Mutating a nanobody against a mannose-specific IIA component

The target was the mannose-specific IIA component of the phosphotransferase system (PTS) of Dielma fastidiosa, possibly a single domain of that protein. The nanobody was modelled against a site made mostly of helices and their neighboring loops, where hydrophobic side chains lay alongside charged and polar ones.

The target sequence was: MKGLVIVSHGLLAAGMLDSAKLFLGSELPQVKACCLKADDSPEAFGDQIQQAIDEVNTGEGAIVFADLFGGTPFNQTLPLLSDQIDCIAGINFAMLLEYLSKRTFEEVDLPSIVQGGQQNIIEAKGYLSTLTLDDDD

The starting nanobody was: QVQLQESGGGLVQPGGSLRLSCAASGSTFSIWGMGWYRQVPGKERELVATIFYYGSTSFADSARGRFTISRGNAKNTVYLQMNNLKPEDTAVYYCWSLTPRSRGEGTWGQGTQVTVSS

Predicted complex (target, then binder):
């Protein structure tokens, strides 16, 4: 099973992991959160990410979910990419839930995860204005 | 509170087909993810198939190529089409919905028995 590391500025990664347990149960194997603190050096944080990758990677690789494209968590992940190590940036909670649900029995198609995250981003008033027809969308 | 109602289980010979149905009630909007688990007595439940709101599906290796999952016309209704059934597919099949467990300990249906034997 492919491991997951969530990396973020501050406690966002830990909060996402905590929230995922409300949906998927308290035992989430091969998942780690790395949270950049105000006083952390980028290099020390990069070492923390590498260590988390090594802990969750059982030989089938790992993926890193980063909070923000171009932020320190993302930038420190880039040198760690390989044939077995992937990354998605700008993640949201829907992407996390979908990945964790699918990884237990198949290799997950990463473009599909990105699409799912995008489809879960809704501007509410615009969405509600499209509900003039009864459908099963 | 989401409630799940399964149907479609039964006895079938090896190589046969069954279609399981699940309807979820108690949600105003479409549920992000739904799927099917199965349980052999004395073993943990295992995930069989999932379907997400935007149409993405996934399958266990044992189900891939033989099973399909789809949404029905009614909101929050899913089907599991099971073809070329094998004795190893004998289990109780539970509908599952991706809803918070702290509020939805009833996120499982009651289960429907599938028995594959000659």
């Amino acid at each position: 099973m492919k491991g997951l590391v969530i990396v973020s500025h501050g406690l966002l990664a830990a909060g996402m992991l905590d929230s995922a347990k409300l949906f998927l149960g308290s035992e989430l194997p091969q998942v780690k959160a790395c949270c950049l603190k105000a006083d952390d050096s980028p290099e020390a944080f990069g070492d923390q990410i590498q260590q988390a990758i090594d802990e969750v990677n059982t030989g089938e690789g790992a993926i890193v979910f980063a909070d923000l494209f171009g932020g320190t968590p993302f930038n420190q992940t880039l040198p760690l990419l390989s044939d077995q190590i992937d990354c998605i940036a700008g993640i949201n909670f829907a992407m996390l839930l979908e990945y964790l649900s699918k990884r237990t029995f198949e290799e997950v198609d990463l473009p599909s995860i990105v699409q799912g995250g995008q489809q879960n981003i809704i501007e509410a008033k615009g969405y509600l204005s499209t509900l003039t027809l009864d459908d099963d969308d | 509170q989401v409630q799940l109602q399964e149907s479609g289980g039964g006895l079938v010979q090896p190589g046969g087909s069954l279609r399981l149905s699940c309807a979820a009630s108690g949600s105003t909007f479409s549920i992000w993810g739904m799927g099917w688990y199965r349980q052999v007595p004395g073993k943990e439940r295992e995930l069989v198939a999932t379907i997400f709101y935007y149409g993405s599906t996934s399958f266990a290796d044992s189900a891939r190529g033989r099973f399909t999952i789809s949404r029905g016309n009614a909101k929050n209704t899913v089907y599991l089409q099971m073809n070329n059934l094998k004795p190893e597919d004998t289990a109780v099949y539970y509908c599952w919905s991706l809803t918070p467990r702290s509020r939805g300990e009833g996120t499982w249906g009651q289960g429907t028995q599938v028995t594959v034997s000659s």

All structures and effects on binding described here were inferred by computation, and none was measured. Residues are numbered sequentially along each chain, without an antibody numbering scheme. Each round mutated the best nanobody so far, called the reference, and was judged against it.

At the start, CDR1 lay against target A94, G116, N120 and Y127. CDR2 covered the area around target E98 and K102, CDR3 reached target L22 to G25 and L97, and the framework met target F105 and E106.

Round 1 made Y54S in CDR2. The tyrosine had hydrogen bonded to target E98 and S112 while lying along Q115, G116 and Q119. The mutation was predicted to weaken binding greatly. The variant could not be placed reliably, so its contacts were unknown, but serine was probably too small to cover the surface that the ring had occupied.

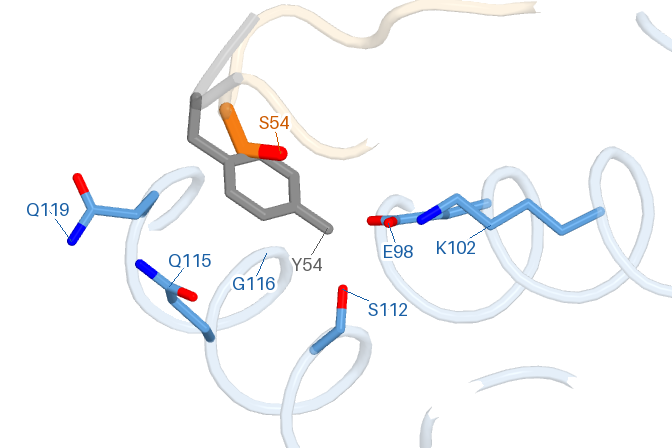
Y54S laid onto the reference pose near target E98, S112 and Q119, with the old side chain gray, the new one orange and target residues blue. Only one of the repeated predictions is pictured each time, with dashes for its possible hydrogen bonds; a bond that most other predictions lack is treated as absent in the text.

Round 2 tried L98Y in CDR3, where the leucine rested against target F23 and L97. The modelled interface deteriorated sharply, and no dependable pose emerged. A long, rigid ring with a polar tip may have fitted this hydrophobic patch poorly.

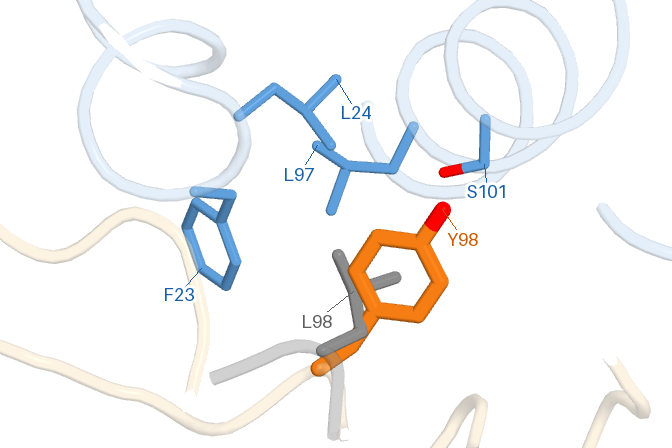
L98Y laid onto the reference pose beside target F23, L24 and L97.

Round 3 combined F52W and F59R in CDR2 with S102K in CDR3. F52 had leaned on target E98 and K102, F59 had grazed F105 and E106, and the nanobody's S102 had no lasting contact. Together they were predicted to weaken binding. W52 kept its partners and added target S101, R59 only brushed E106, and the new lysine stayed free. Nanobody W32 gained target Q119, while S58 lost F105. The decline could not be assigned to any one mutation.

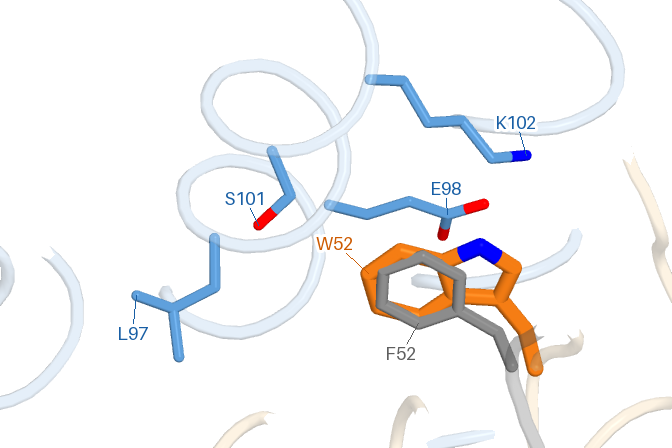
F52W among target L97, E98, S101 and K102.

In round 4, P100L replaced a CDR3 proline that sat against target F23. Predicted binding became much weaker, and the model gave no trustworthy placement. Proline restricts the backbone, so it may have held the loop in a shape that leucine could not maintain.

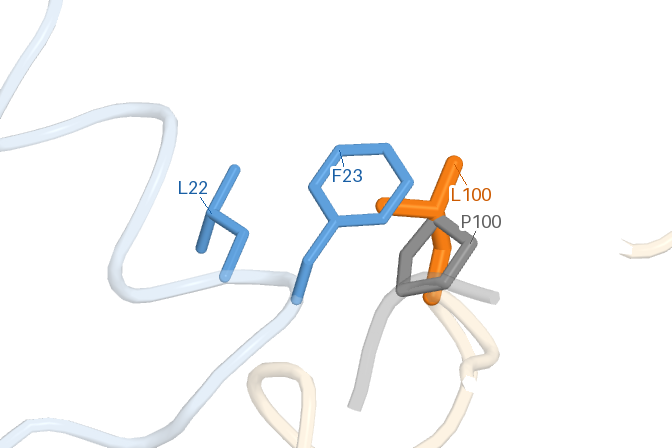
P100L next to target L22 and F23.

Round 5 brought S30A in CDR1 together with Y54F and S58G in CDR2. S30 had no steady partner, Y54 made its hydrogen bonds to target E98 and S112, and S58 touched K102 and F105. The modelled interface improved, and all three mutations passed into the new reference. Lacking the hydroxyl, F54 lay against target Q119, N120 and Y127, while G58 made only glancing contact. Nanobody Y53 now packed and hydrogen bonded with target Y127, and T57 gained a backbone hydrogen bond to K102. In exchange, nanobody F29, W32 and L98 lost target Y127, G116 and L97, respectively. CDR2 seemed to have settled differently, though this round did not show which mutation was responsible.

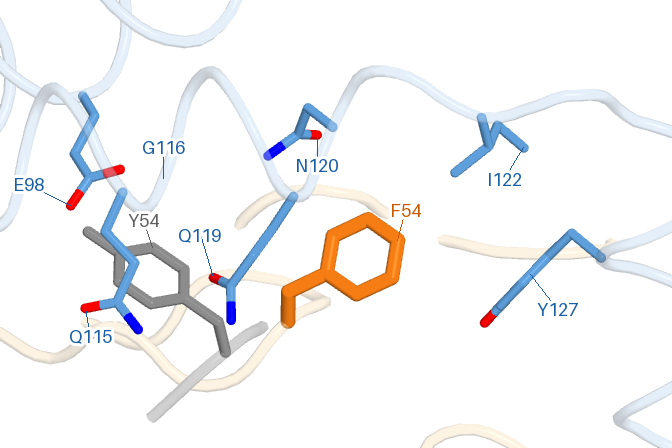
Y54F with target E98, Q119, N120 and Y127.

Round 6 made R101S in CDR3, at a residue whose backbone hydrogen bonded to that of target L22. Predicted binding was essentially unchanged, and the reference kept its arginine. Serine preserved the bond, while nanobody L98 picked up target L24 and L97, and P100 picked up L22. A contact between main chains presumably depended little on the side chain.

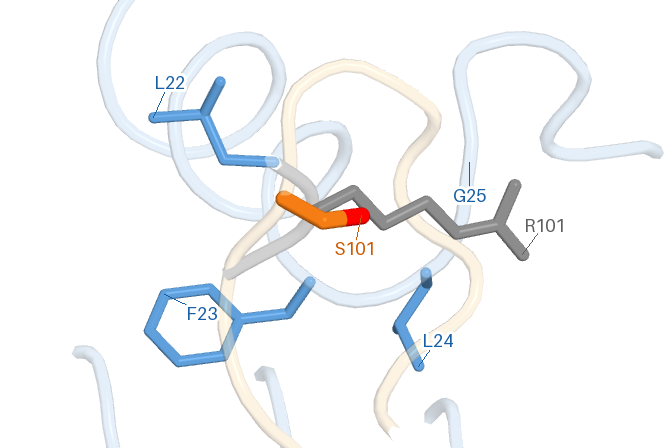
R101S alongside target L22, F23, L24 and G25.

Round 7 returned the hydroxyl with F54Y, on a ring that now touched target Q119, N120 and Y127. The modelled interface deteriorated severely, leaving no reliable pose. With A30 and G58 present, phenylalanine was thus clearly preferred. Tyrosine had been accommodated in the starting nanobody, so its hydroxyl perhaps became a liability only in the rearranged interface.

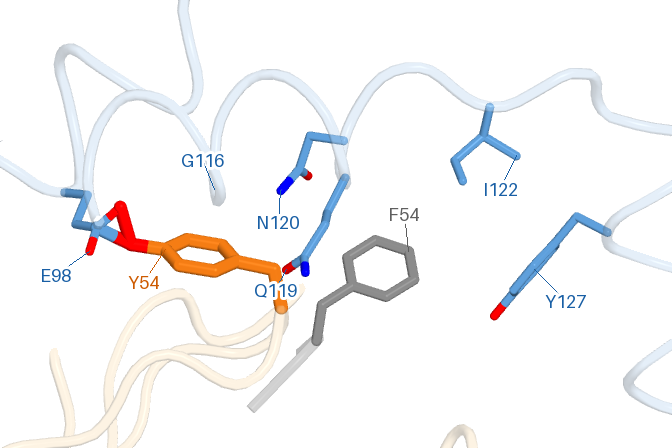
F54Y near target Q119, N120, I122 and Y127.

T57L, in round 8, altered the CDR2 residue with a backbone hydrogen bond to target K102. It was predicted to weaken binding substantially, and the complex could not be modelled with confidence. A backbone contact alone did not explain this, although the beta-branched threonine may have supported the local conformation.

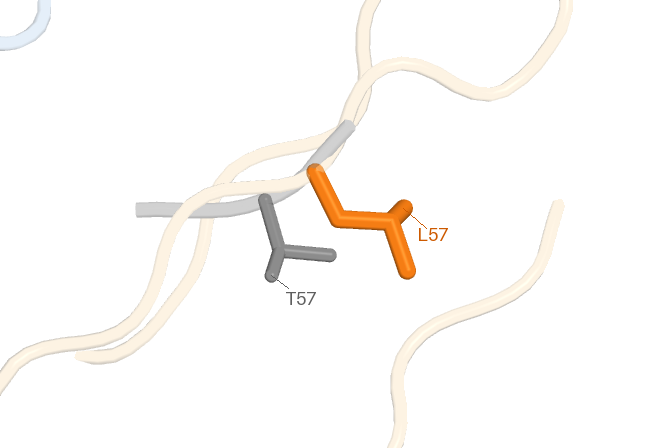
T57L, with no target residue near enough to be drawn.

Round 9 tested Y53L in CDR2, where the tyrosine both packed against target Y127 and hydrogen bonded to it. A large deterioration of the modelled interface followed. Leucine found no stable partner, and nanobody F29 lost target L131. The shorter aliphatic side chain apparently replaced neither the ring's reach nor its hydroxyl.

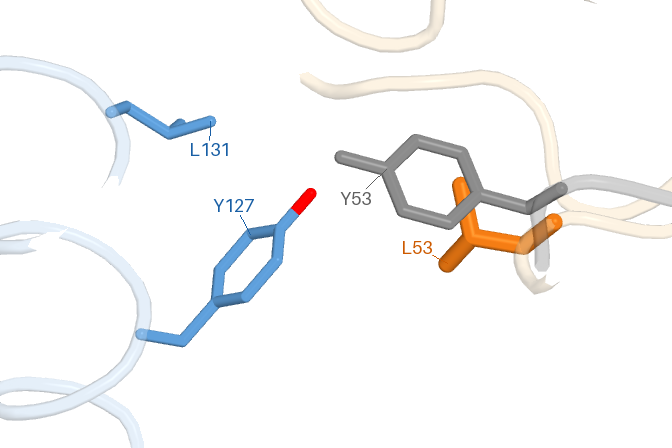
Y53L with target Y127 and L131.

Round 10 grouped F52Y, S56T and R101K. In CDR2, F52 lay on target E98 and K102 and S56 hydrogen bonded to both, while R101 in CDR3 held the backbone of target L22. The combination was predicted to weaken binding greatly. Y52 added a hydrogen bond to target S101, T56 kept E98 but lost K102, and K101 retained the backbone bond. Nanobody L98 also gained target L24 and L97. These contacts did not single out a cause.

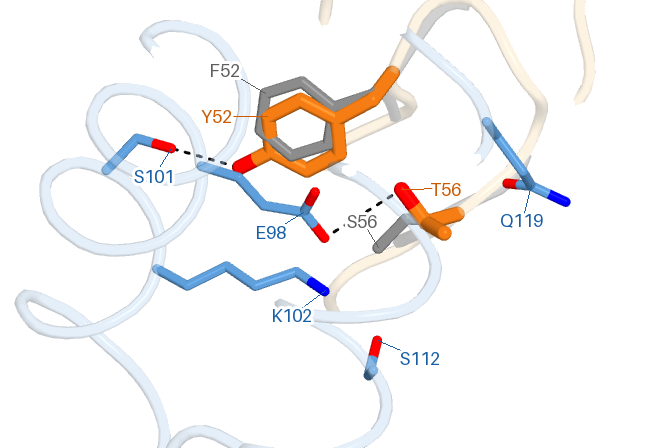
F52Y and S56T around target E98, S101 and K102.

Round 11 took F52Y alone, changing only the ring that lay over target E98 and K102. The modelled interface again deteriorated sharply. Tyrosine kept that packing and bonded to target S101, but nanobody R101 lost its backbone bond to L22. Accommodating the hydroxyl may have shifted the nanobody at the expense of CDR3. Even with a new hydrogen bond, this mutation was enough for a large predicted loss.

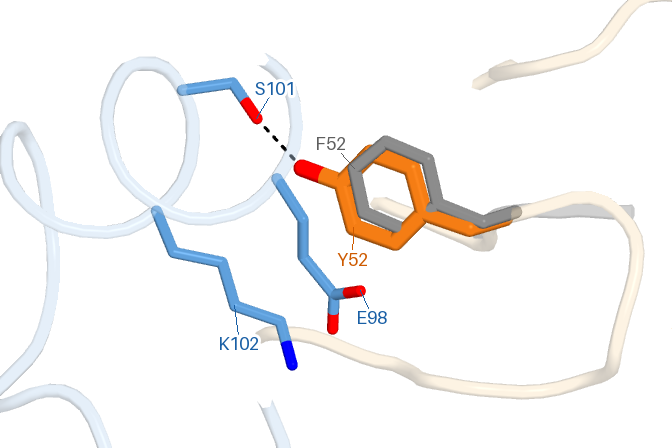
F52Y beside target E98, S101 and K102.

Round 12 introduced G58W at a CDR2 position that only skimmed target K102, F105 and E106. Binding was predicted to be far weaker, with no convincing pose. Both serine and glycine had fitted here, which suggested too little room for an indole.

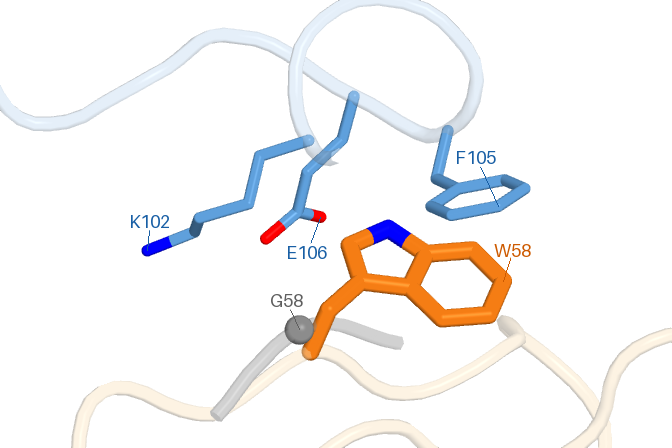
G58W near target K102, F105 and E106.

Round 13 examined S56T by itself, at the serine that hydrogen bonded to target E98 and K102. The modelled interface deteriorated. Threonine held only E98, although nanobody F54 gained target I122. The added methyl, branching close to the backbone, may have turned the hydroxyl away from the lysine without offering much in return.

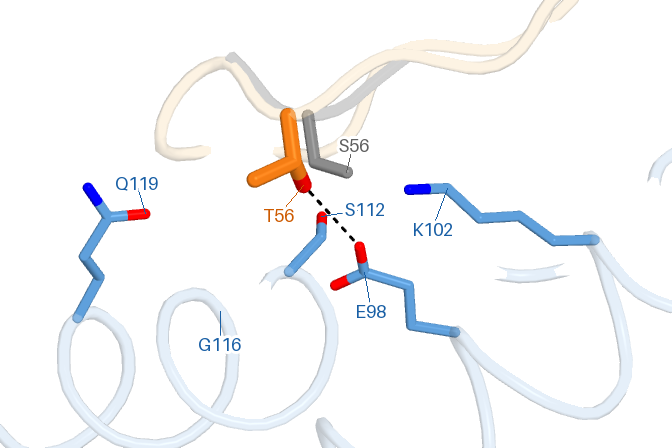
S56T with target E98, K102 and S112.

Round 14 changed CDR2 through F52Q, F54L and T57I. The old residues had supplied packing on target E98 and K102, packing on Q119, N120 and Y127, and a backbone bond to K102, respectively. The set was predicted to weaken binding severely, and no pose could be trusted. Losing both aromatic rings was a plausible cause, but their effects could not be separated from that of T57I.

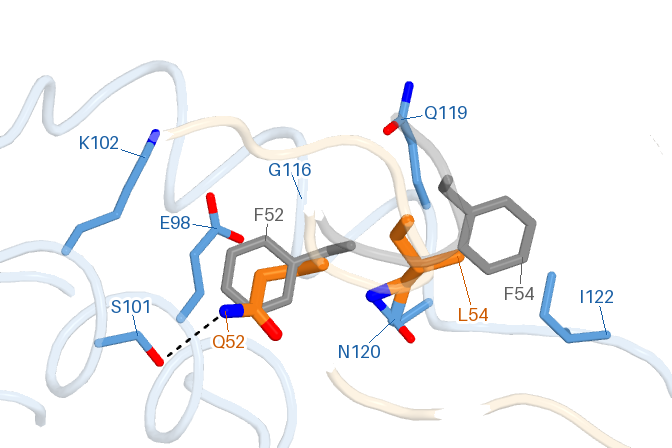
F54L and F52Q among target E98, K102, Q119 and N120.

Round 15 made S56Q, again replacing the serine bonded to target E98 and K102. This was predicted to strengthen binding, and the variant became the reference. Glutamine gave up those bonds, lay along target E98, S112 and G116, and hydrogen bonded to Q119. In CDR1, F29 regained target Y127, while W32 regained G116 and bonded to the backbone of A94. Lost were the contact of nanobody F54 with target N120, and both the F59 backbone bond and the R64 salt bridge to target E106. The longer side chain probably reached along the helical surface as serine and threonine could not, and closer seating of CDR1 may have helped.

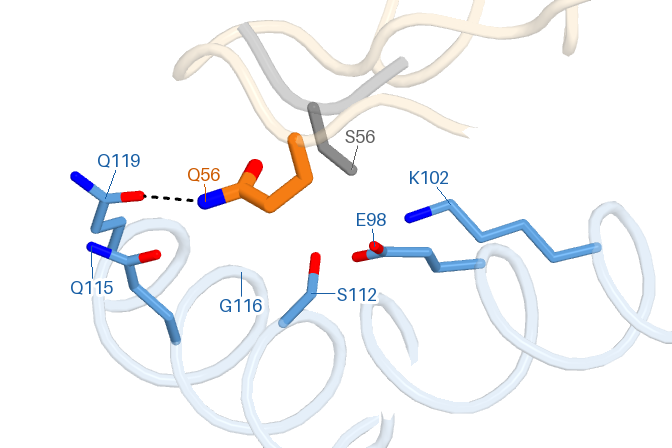
S56Q amid target E98, S112, G116 and Q119.

Round 16 tried L98I in CDR3, where the leucine now touched target F23, L24 and L97. The modelled interface deteriorated greatly. Isoleucine reached only F23, and the recent CDR1 gains with target Y127, A94 and G116 disappeared, although nanobody F54 and F59 recovered their contacts with N120 and E106. Moving the branch point seemed enough to spoil the fit, implying that shape mattered as well as hydrophobicity.

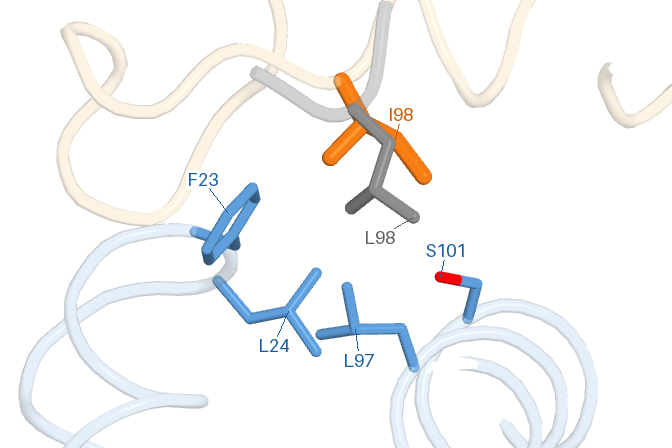
L98I beside target F23, L24 and L97.

Round 17 placed L98H at the same contact with target F23, L24 and L97. Much weaker binding was predicted. Histidine touched F23 and hydrogen bonded to its backbone but lost both target leucines. Nanobody F29 lost target Y127 and W32 lost A94, while F52, F54 and F59 gained target S101, N120 and E106, respectively. A polar bond apparently could not make up for leucine's span across the patch.

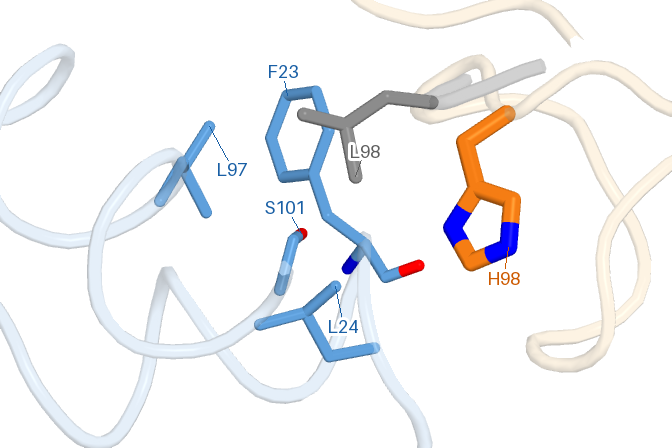
L98H with target F23, L24, L97 and S101.

The best design overall came from round 15 and carried S30A, Y54F, S56Q and G58 from the S58G mutation. It was predicted to bind far more strongly than the starting nanobody, and its interface was modelled with confidence.

Its sequence was: QVQLQESGGGLVQPGGSLRLSCAASGSTFAIWGMGWYRQVPGKERELVATIFYFGQTGFADSARGRFTISRGNAKNTVYLQMNNLKPEDTAVYYCWSLTPRSRGEGTWGQGTQVTVSS

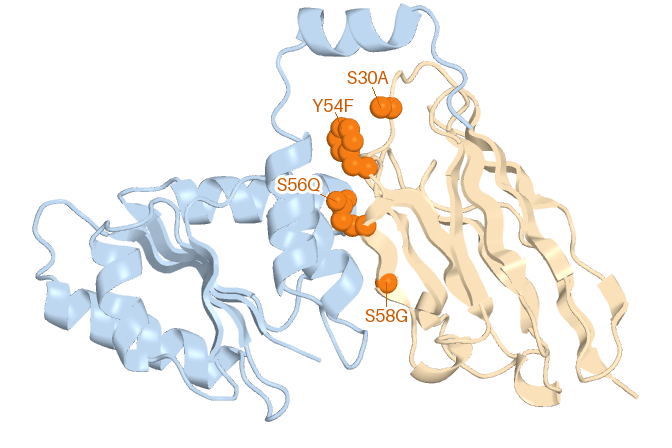
The whole final complex, with the target pale blue, the nanobody pale orange and side chains that differ from the start as orange spheres.

The predictions favored a binder that laid aromatic CDR2 side chains across the target's helices: phenylalanine at 52 over target E98 and K102, tyrosine at 53 against Y127, and, alongside A30 and G58, phenylalanine at 54 by Q119. Glutamine at 56 added packing and a hydrogen bond to target Q119, with threonine preferred at 57 and a small residue at 58. In CDR3, leucine at 98 best suited target F23, L24 and L97, and proline at 100 suited F23, whereas position 101 bonded through its backbone and tolerated serine. Nanobody F29 and W32, and framework L47 and A60 on target F105, also formed part of the interface but were never varied.

The predictions disfavored a hydroxyl on the ring at 52, or at 54 once CDR2 had resettled, along with removal of the rings at 53 or 54, threonine at 56, leucine at 57 or 100, and bulk at 58. At 98 they rejected aromatic, polar and beta-branched replacements alike. On this surface, an extra hydrogen bond was favored only when good packing came with it.